The target is a HEPN domain-containing protein from a Candidatus Bathyarchaeota archaeon.

Target sequence: MDDGKVKKIVESLERASKHIIKASEKTVEDEDFHLSIWHGAAEAEYAAFLLSIYGQLHNFYPEIRHTSNKESSTDDYNGRLSEARSLLSKAIELLGSDSKSAYENVRSAIFILRNIENKFGKDRFIRFSAGKS

Starting binder sequence: SLSEDEADELVRRIIPFLTEVKRQAVIENNTKIMKKIDKFLDEISFSGSLGEVLAKYKELMAEISKDPKMKEIVKRLQ

Computed backbone of the complex, before any changes:
């Protein structure tokens, strides 16, 4: 991968991290929390795509690291967001030396962000469907 | 064949669009479409060519269009 391709991937990962930081500054009831997670996921997805194409990682199936937290806890968002940020930072460090490991870190961060998105929508739907108001 | 810049531009438009469609699917509690979009995003990372990406995208959009509400949402977002 040449320096221009590496720079493009780094910029996308940094934008993703910036959005995750914004999300971590908000409560889950804040509309901007959900929006920040969505933006972070989109930038991480784009970075993963660039890594796949520029790093020639097609047919490589990354090992996604398991989270230790249960999906049902709302307090897990802060810990999960911190883990996602750490994974993206590690991916940036690895780009110059181990693109496969960098890709695995980005995919693991994406997994975390998707789980937050899915849980958030599920929690909102359950509240509305219960008809308690 | 498409240049890297042309492929990059095309896919960059697809990814933001699909993540917005996914956001709408979350609001509609359409877990089937949410999962299909996630699967597509996983699969483009494994694709060896733009042709494979576009073929999978066409299949995904056909699946989304089977749901009348999601079809209207896609139409509005385009």
């Amino acid at each position: 991968m040449d320096d221009g391709k590496v720079k493009k991937i780094v910029e996308s990962l940094e934008r993703a991290s910036k959005h995750i930081i914004k999300a971590s500054e908000k409560t889950v009831e804040d509309e901007d929390f959900h929006l920040s997670i969505w933006h972070g996921a989109a930038e991480a997805e784009y970075a993963a795509f660039l890594l796949s194409i520029y790093g020639q990682l097609h047919n490589f199936y990354p090992e996604i690291r398991h989270t230790s937290n249960k999906e049902s806890s709302t307090d897990d968002y802060n810990g999960r967001l911190s883990e996602a940020r750490s994974l993206l930072s590690k991916a940036i460090e690895l780009l110059g030396s181990d693109s496969k490991s960098a890709y695995e870190n980005v995919r693991s961060a994406i997994f975390i962000l998707r789980n937050i998105e899915n849980k958030f929508g599920k929690d909102r739907f359950i509240r509305f469907s219960a008809g308690k108001s | 064949s498409l240049s890297e810049d042309e492929a990059d531009e095309l896919v960059r438009r697809i990814i933001p669009f699909l993540t917005e469609v996914k956001r709408q699917a979350v609001i509609e509690n359409n877990t089937k479409i949410m999962k299909k979009i996630d699967k597509f995003l996983d699969e483009i990372s494994f694709s060896g060519s733009l042709g494979e990406v576009l073929a999978k995208y066409k299949e995904l959009m056909a699946e989304i269009s089977k749901d009348p509400k999601m079809k209207e949402i896609v139409k509005r977002l385009q």

All structures and outcomes described here are computed predictions of the binding interface, not measurements.

## Trial 1: V11L

Val11, in the binder's first helix, rests against target Phe49. Lengthened to leucine, it scores below the starting design. Leu11 still meets Phe49, so the extra bulk finds no new partner, while binder Asn29 loses touch with target Phe125.

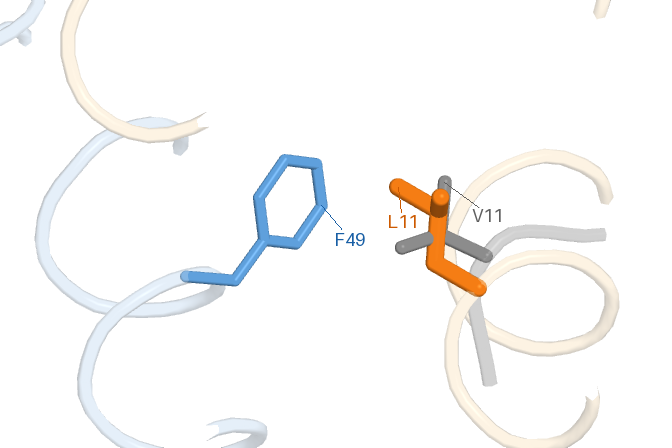
V11L beside target Phe49, with the old side chain gray, the new one orange and the target blue. Only one of the repeated predictions is pictured each time, with dashes for its possible hydrogen bonds; the discussion ignores those that don't recur across predictions.

## Trial 2: V26L/S45V

Binder Val26 grazes target Glu117 and Gly121, and Ser45, in the second helix, hydrogen-bonds to target Tyr103 and, through backbone, Ser52. The double mutant scores below the starting design. Leu26 remains peripheral, and Val45 trades the hydrogen bonds for nonpolar contact with Phe49 and Ser52. Losing the hydroxyl is a plausible cost, though either mutation could be responsible.

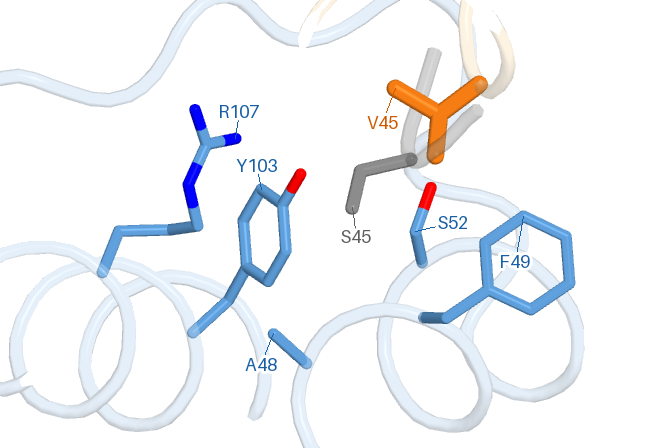
S45V with target Ala48, Phe49, Ser52, Tyr103 and Arg107.

## Trial 3: I15V

Binder Ile15 leans on target Phe49 from the first helix. Valine here scores below the starting design. The shorter side chain touches target Ala42 instead, suggesting that isoleucine's extra carbon helps fill this hydrophobic patch.

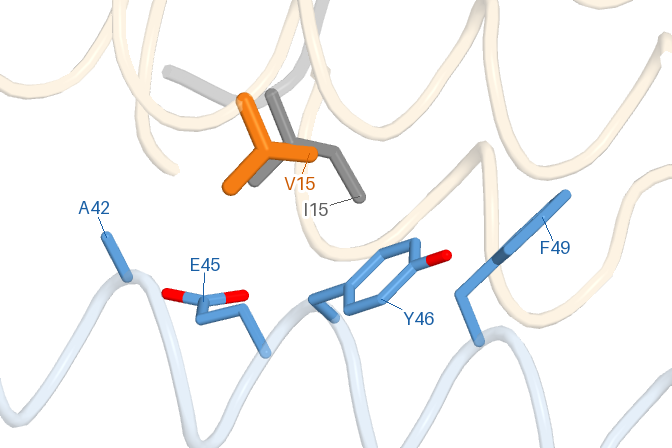
I15V with target Ala42, Glu45, Tyr46 and Phe49.

## Trial 4: E20R

Binder Glu20 lies against target Trp38. Reversing its charge leaves the design level with the start, and the mutation is not kept. Arg20 touches the same ring, so the contact probably depends on the aliphatic stem that both residues share.

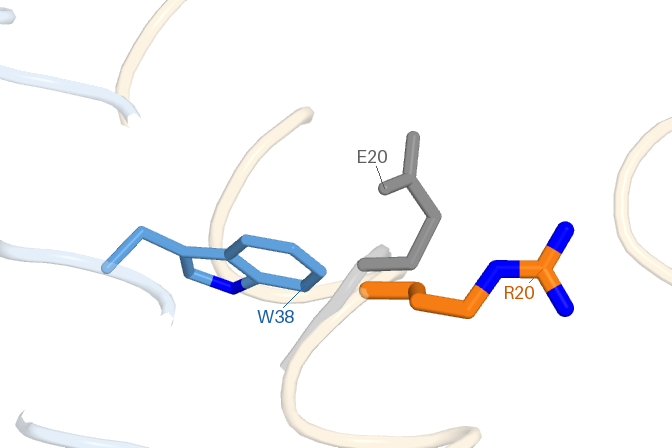
E20R beside target Trp38.

## Trial 5: M34R/S45N

In the binder's second helix, Met34 contacts target Asn118, and Ser45 bonds to target Ser52 and Tyr103. This pair scores above the starting design and becomes the current lead.

Arg34 retains the Asn118 contact. Asn45 keeps the Tyr103 bond, sits against Ser52 and adds a hydrogen bond to the backbone of target Phe49. Binder Lys22 and Val26 also settle onto target Trp38, although binder Thr19 loses its backbone bond there. An amide that both donates and accepts may suit position 45, but the credit cannot be divided between the mutations.

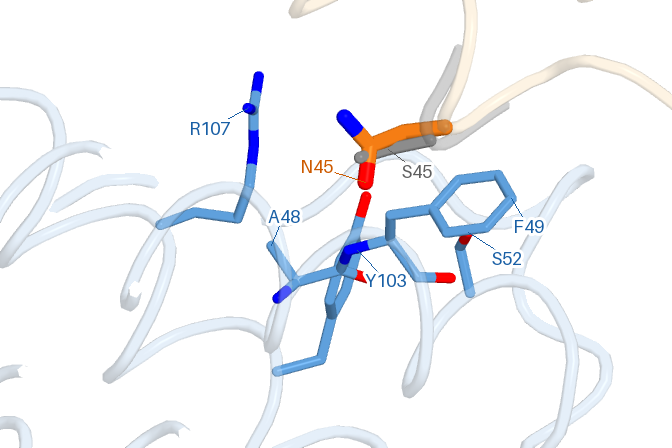
S45N with target Ala48, Phe49, Ser52, Tyr103 and Arg107.

## Trial 6: N29Q/D38Y

Binder Asn29, in a loop, touches target Phe125, while Asp38 in the second helix forms a salt bridge with target Arg114. The variant ties with the current lead and is set aside. Gln29 has no steady partner. Tyr38 gives up the salt bridge but lies along Arg114 and hydrogen-bonds to target Glu117 and Asn118, which may compensate.

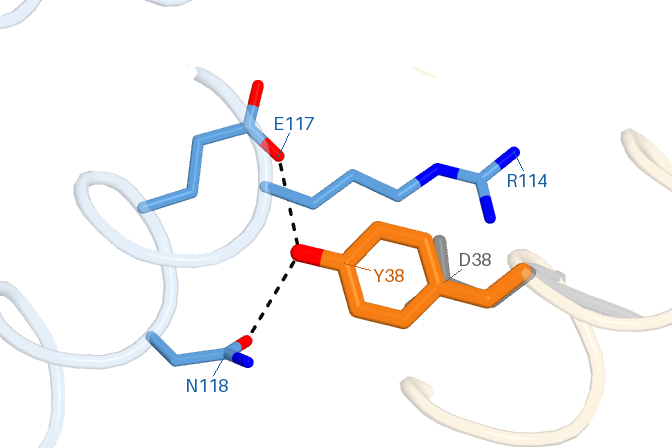
D38Y with target Arg114, Glu117 and Asn118.

## Trial 7: N29G/N45Q

Binder Asn29 contacts target Phe125, and Asn45 bonds to target Tyr103 and the Phe49 backbone. Together these mutations score below the current lead. Gly29 loses its contact. Gln45 keeps Tyr103 and reaches target Ala48 and Arg107, yet forfeits the Phe49 backbone bond. The longer amide may fit less well, though the glycine could also contribute.

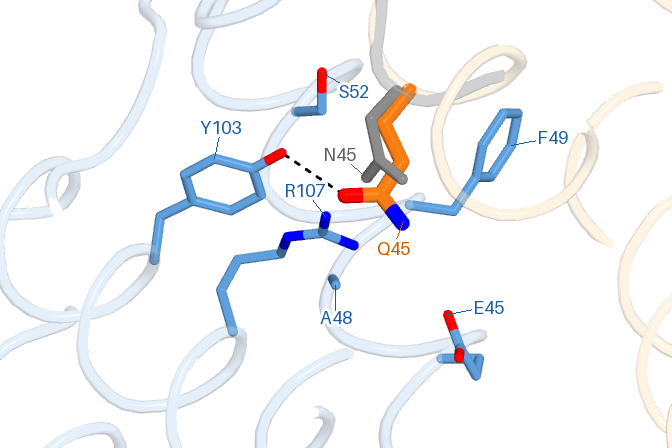
N45Q with target Glu45, Ala48, Phe49, Ser52, Tyr103 and Arg107.

## Trial 8: D38E

Binder Asp38 is paired with target Arg114. With glutamate in its place, the design scores below the current lead. Glu38 still touches Arg114, but exchanges the salt bridge for a hydrogen bond to target Asn118. Binder Lys22 and Val26 also leave target Trp38. One extra methylene apparently carries the charge past its partner, without the added bond to Glu117 that tyrosine makes.

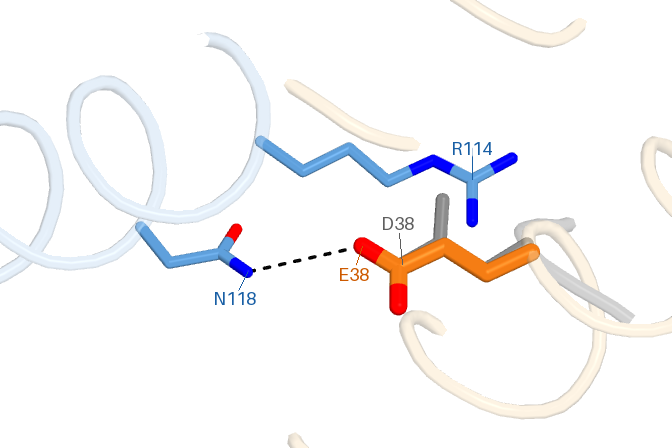
D38E with target Arg114 and Asn118.

## Trial 9: D5E/R34E

Binder Asp5 brushes target Lys8, and Arg34 rests on target Asn118. Making both glutamate gives a design that scores below the current lead. Glu5 has no lasting contact, whereas Glu34 hydrogen-bonds to Asn118. These contacts do not clearly explain the decline.

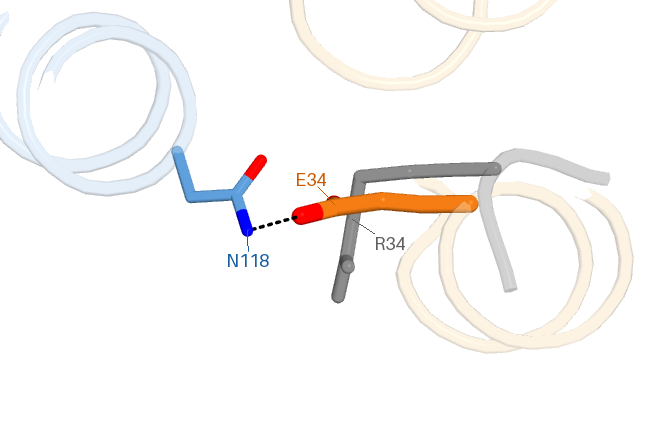
R34E beside target Asn118.

## Trial 10: R23F/N45E

Binder Arg23 spans target Leu35 and Trp38, while Asn45 bonds to target Tyr103 and the Phe49 backbone. The result scores far below the current lead.

Phe23 keeps only Trp38, and binder Lys22 and Val26 lose that ring. Binder Glu45 gains a salt bridge with target Arg107, but drops the Phe49 backbone bond and approaches the target's own Glu45. Repulsion there and poorer packing around Trp38 may both count.

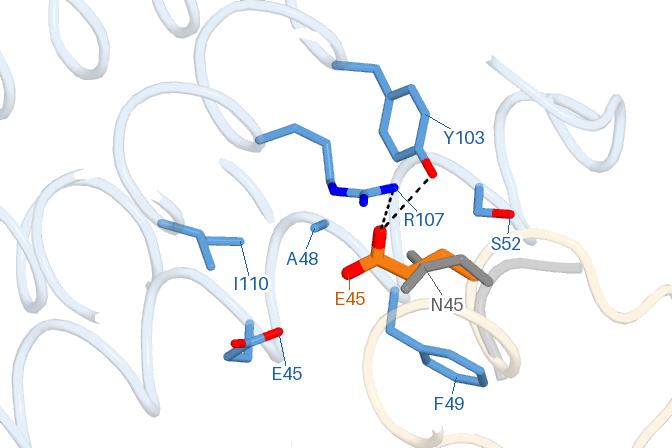
N45E with target Glu45, Ala48, Phe49, Ser52, Tyr103, Arg107 and Ile110.

## Trial 11: K22Y/D38Q

Binder Lys22 touches target Trp38 and pairs with target Glu117, close to the like-charged Arg114 that binder Asp38 engages. This variant scores far below the current lead. No reliable binding arrangement emerges, so its contacts cannot be read. Removing both charges at once may leave this region without an anchor.

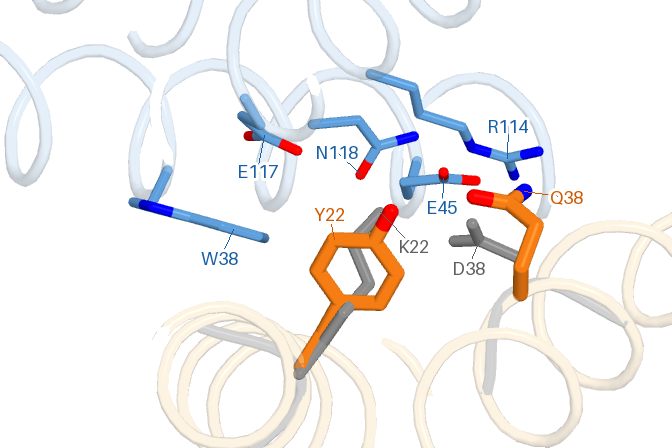
K22Y/D38Q laid onto the earlier design's pose, with target Trp38, Glu45, Arg114, Glu117 and Asn118.

## Trial 12: A7E/S47A

Binder Ala7, in the first helix, has no steady target partner, and the loop residue Ser47 only skims target Ile53 and His58. The pair scores above the current lead and replaces it. Neither position gains a contact, but binder Arg23 forms a salt bridge with target Glu31, and binder Thr19 lies against target Trp38. The benefit is presumably indirect, and its source is unclear.

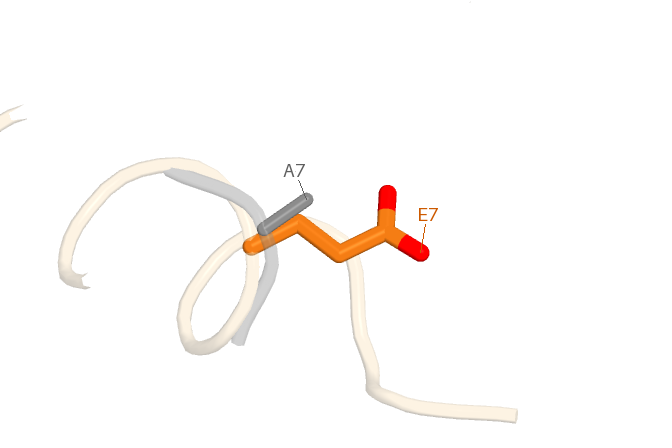
A7E, with no target residue close enough to be drawn.

## Trial 13: D38E

In the new lead, binder Asp38 still bridges to target Arg114. Glutamate on this background scores far below the current lead. It again swaps the salt bridge for a bond to target Asn118, this time with no contact changes elsewhere, which points more directly to the reach of the carboxylate.

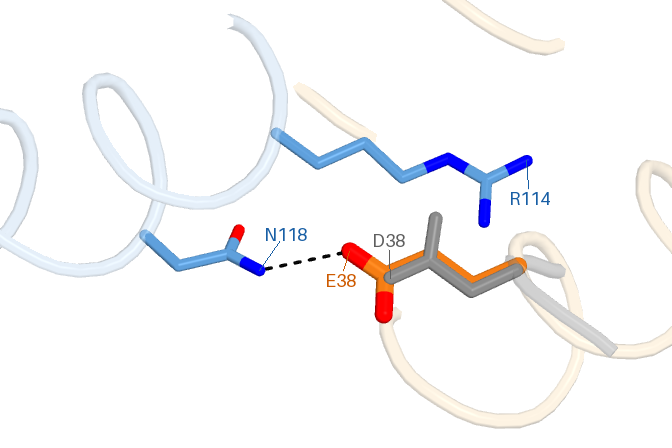
D38E with target Arg114 and Asn118.

## Trial 14: N29G/D38E

Binder Asn29 sits against target Phe125, and Asp38 pairs with target Arg114. Changed together, they score far below the current lead. Gly29 is left at the fringe of Phe125, and Glu38 again takes target Asn118 over the salt bridge. Since D38E alone gives a similarly large drop, the glycine need not be at fault.

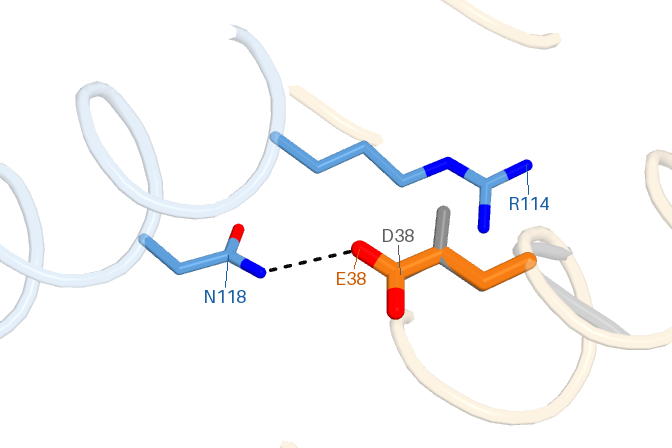
D38E with target Arg114 and Asn118.

## Trial 15: E4T/I15Q

Binder Glu4 forms a salt bridge with target Lys5, and Ile15 now nestles among target Ala42, Glu45 and Tyr46. The mutant scores far below the current lead, and its position on the target is uncertain. Losing a charge pair and placing a polar amide in a largely nonpolar contact could each weaken predicted binding.

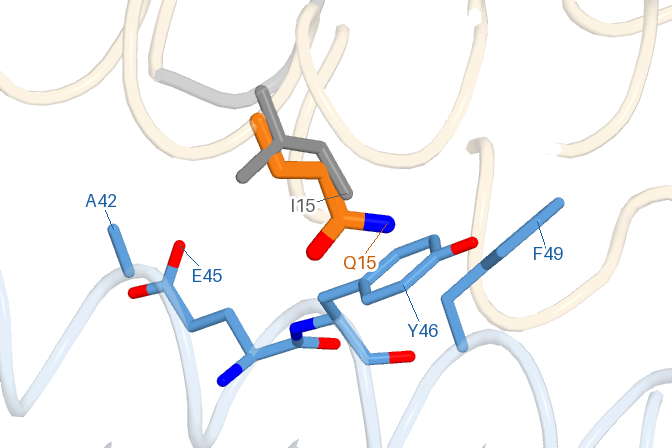
I15Q with target Ala42, Glu45, Tyr46 and Phe49.

## Trial 16: D38E/L77V

Binder Asp38 holds target Arg114, whereas Leu77, in the fourth helix, makes no steady target contact. This combination scores below the current lead. Val77 stays out of the interface, and Glu38 repeats its switch to target Asn118, the likelier cause. The salt bridge from binder Arg23 to target Glu31 also disappears.

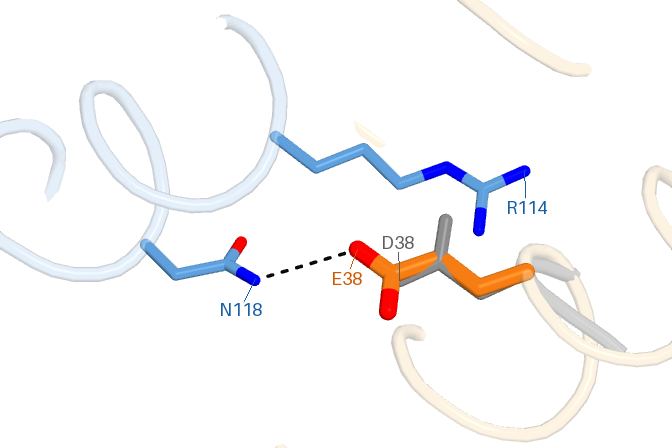
D38E with target Arg114 and Asn118.

## Trial 17: P16V

Binder Pro16 lies within the first helix and makes glancing contact with target Ala42. Valine scores above the current lead and is carried forward. Val16 remains just as marginal, but binder Arg12, one turn away, gains a salt bridge with target Glu43, and binder Asn45 gains a backbone hydrogen bond with target Ser52. Proline lacks the backbone NH that a regular helix needs, so replacing it may let the helix seat better.

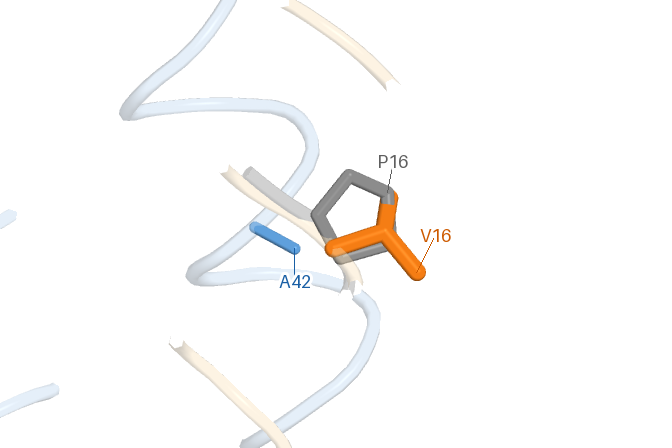
P16V beside target Ala42.

## Trial 18: R12K

Binder Arg12 lies on target Tyr46 and pairs with target Glu43, near the like-charged target Arg15. Lysine scores about the same as the current lead and is not adopted. Lys12 keeps Tyr46 but loses the salt bridge, suggesting that this charge pair contributes little by itself.

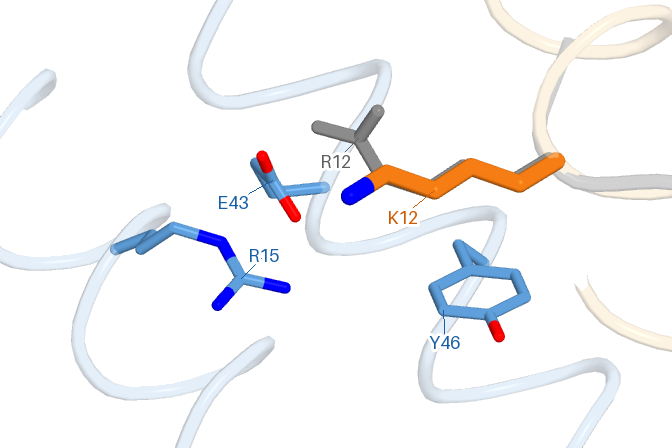
R12K with target Arg15, Glu43 and Tyr46.

## The final design

The best design comes from trial 17 and carries A7E/P16V/M34R/S45N/S47A. It scores far above the start, with a confidently predicted interface.

Final binder sequence: SLSEDEEDELVRRIIVFLTEVKRQAVIENNTKIRKKIDKFLDEINFAGSLGEVLAKYKELMAEISKDPKMKEIVKRLQ

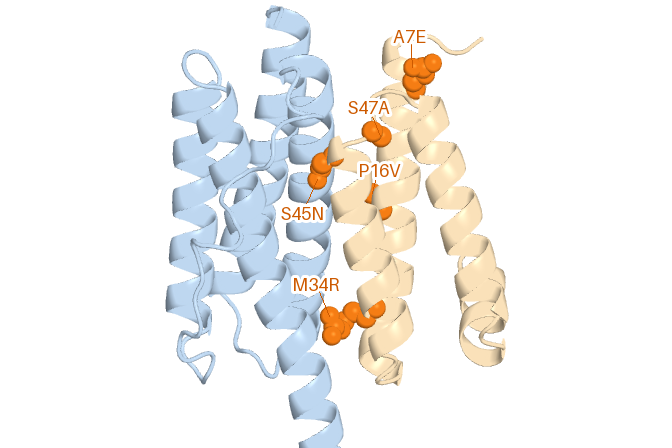
The final complex, with the target pale blue, the binder pale orange and the side chains that differ from the start as orange spheres.

## What the predictions favor

The predictions favor two binder helices that cover the target's aromatic residues and meet nearby charges at the right distance. Binder Val11, Ile44 and Val53 surround target Phe49, while Ile15 fits against target Ala42, Glu45 and Tyr46. Branched hydrophobic residues suit this region, and size matters: leucine at 11 and valine at 15 both do worse. Binder Thr19, Lys22, Arg23 and Val26 cover target Trp38, and variants that replace Lys22 or Arg23 with an aromatic residue fare badly, though each carries another mutation.

The clearest polar preference is at binder position 38, where aspartate pairs with target Arg114 and glutamate consistently does worse. Tyrosine appears tolerable there. Binder Asp42 also engages target Arg107 and Arg114, and Glu4, Asp5 and Asp8 meet target Lys5 and Lys8, although these acidic residues are not tested individually. At binder position 45, the predictions lean toward a short, neutral hydrogen-bonding side chain, with asparagine reaching the target's Phe49 backbone. Valine, glutamine and glutamate there appear only in lower-scoring double mutants.

Binder positions 12 and 20 tolerate the long charged alternatives tried, and the first helix does better with valine than proline at 16. Above all, the predictions discourage treating a conservative substitution as harmless, because a single methylene added or removed can spoil a contact on this surface.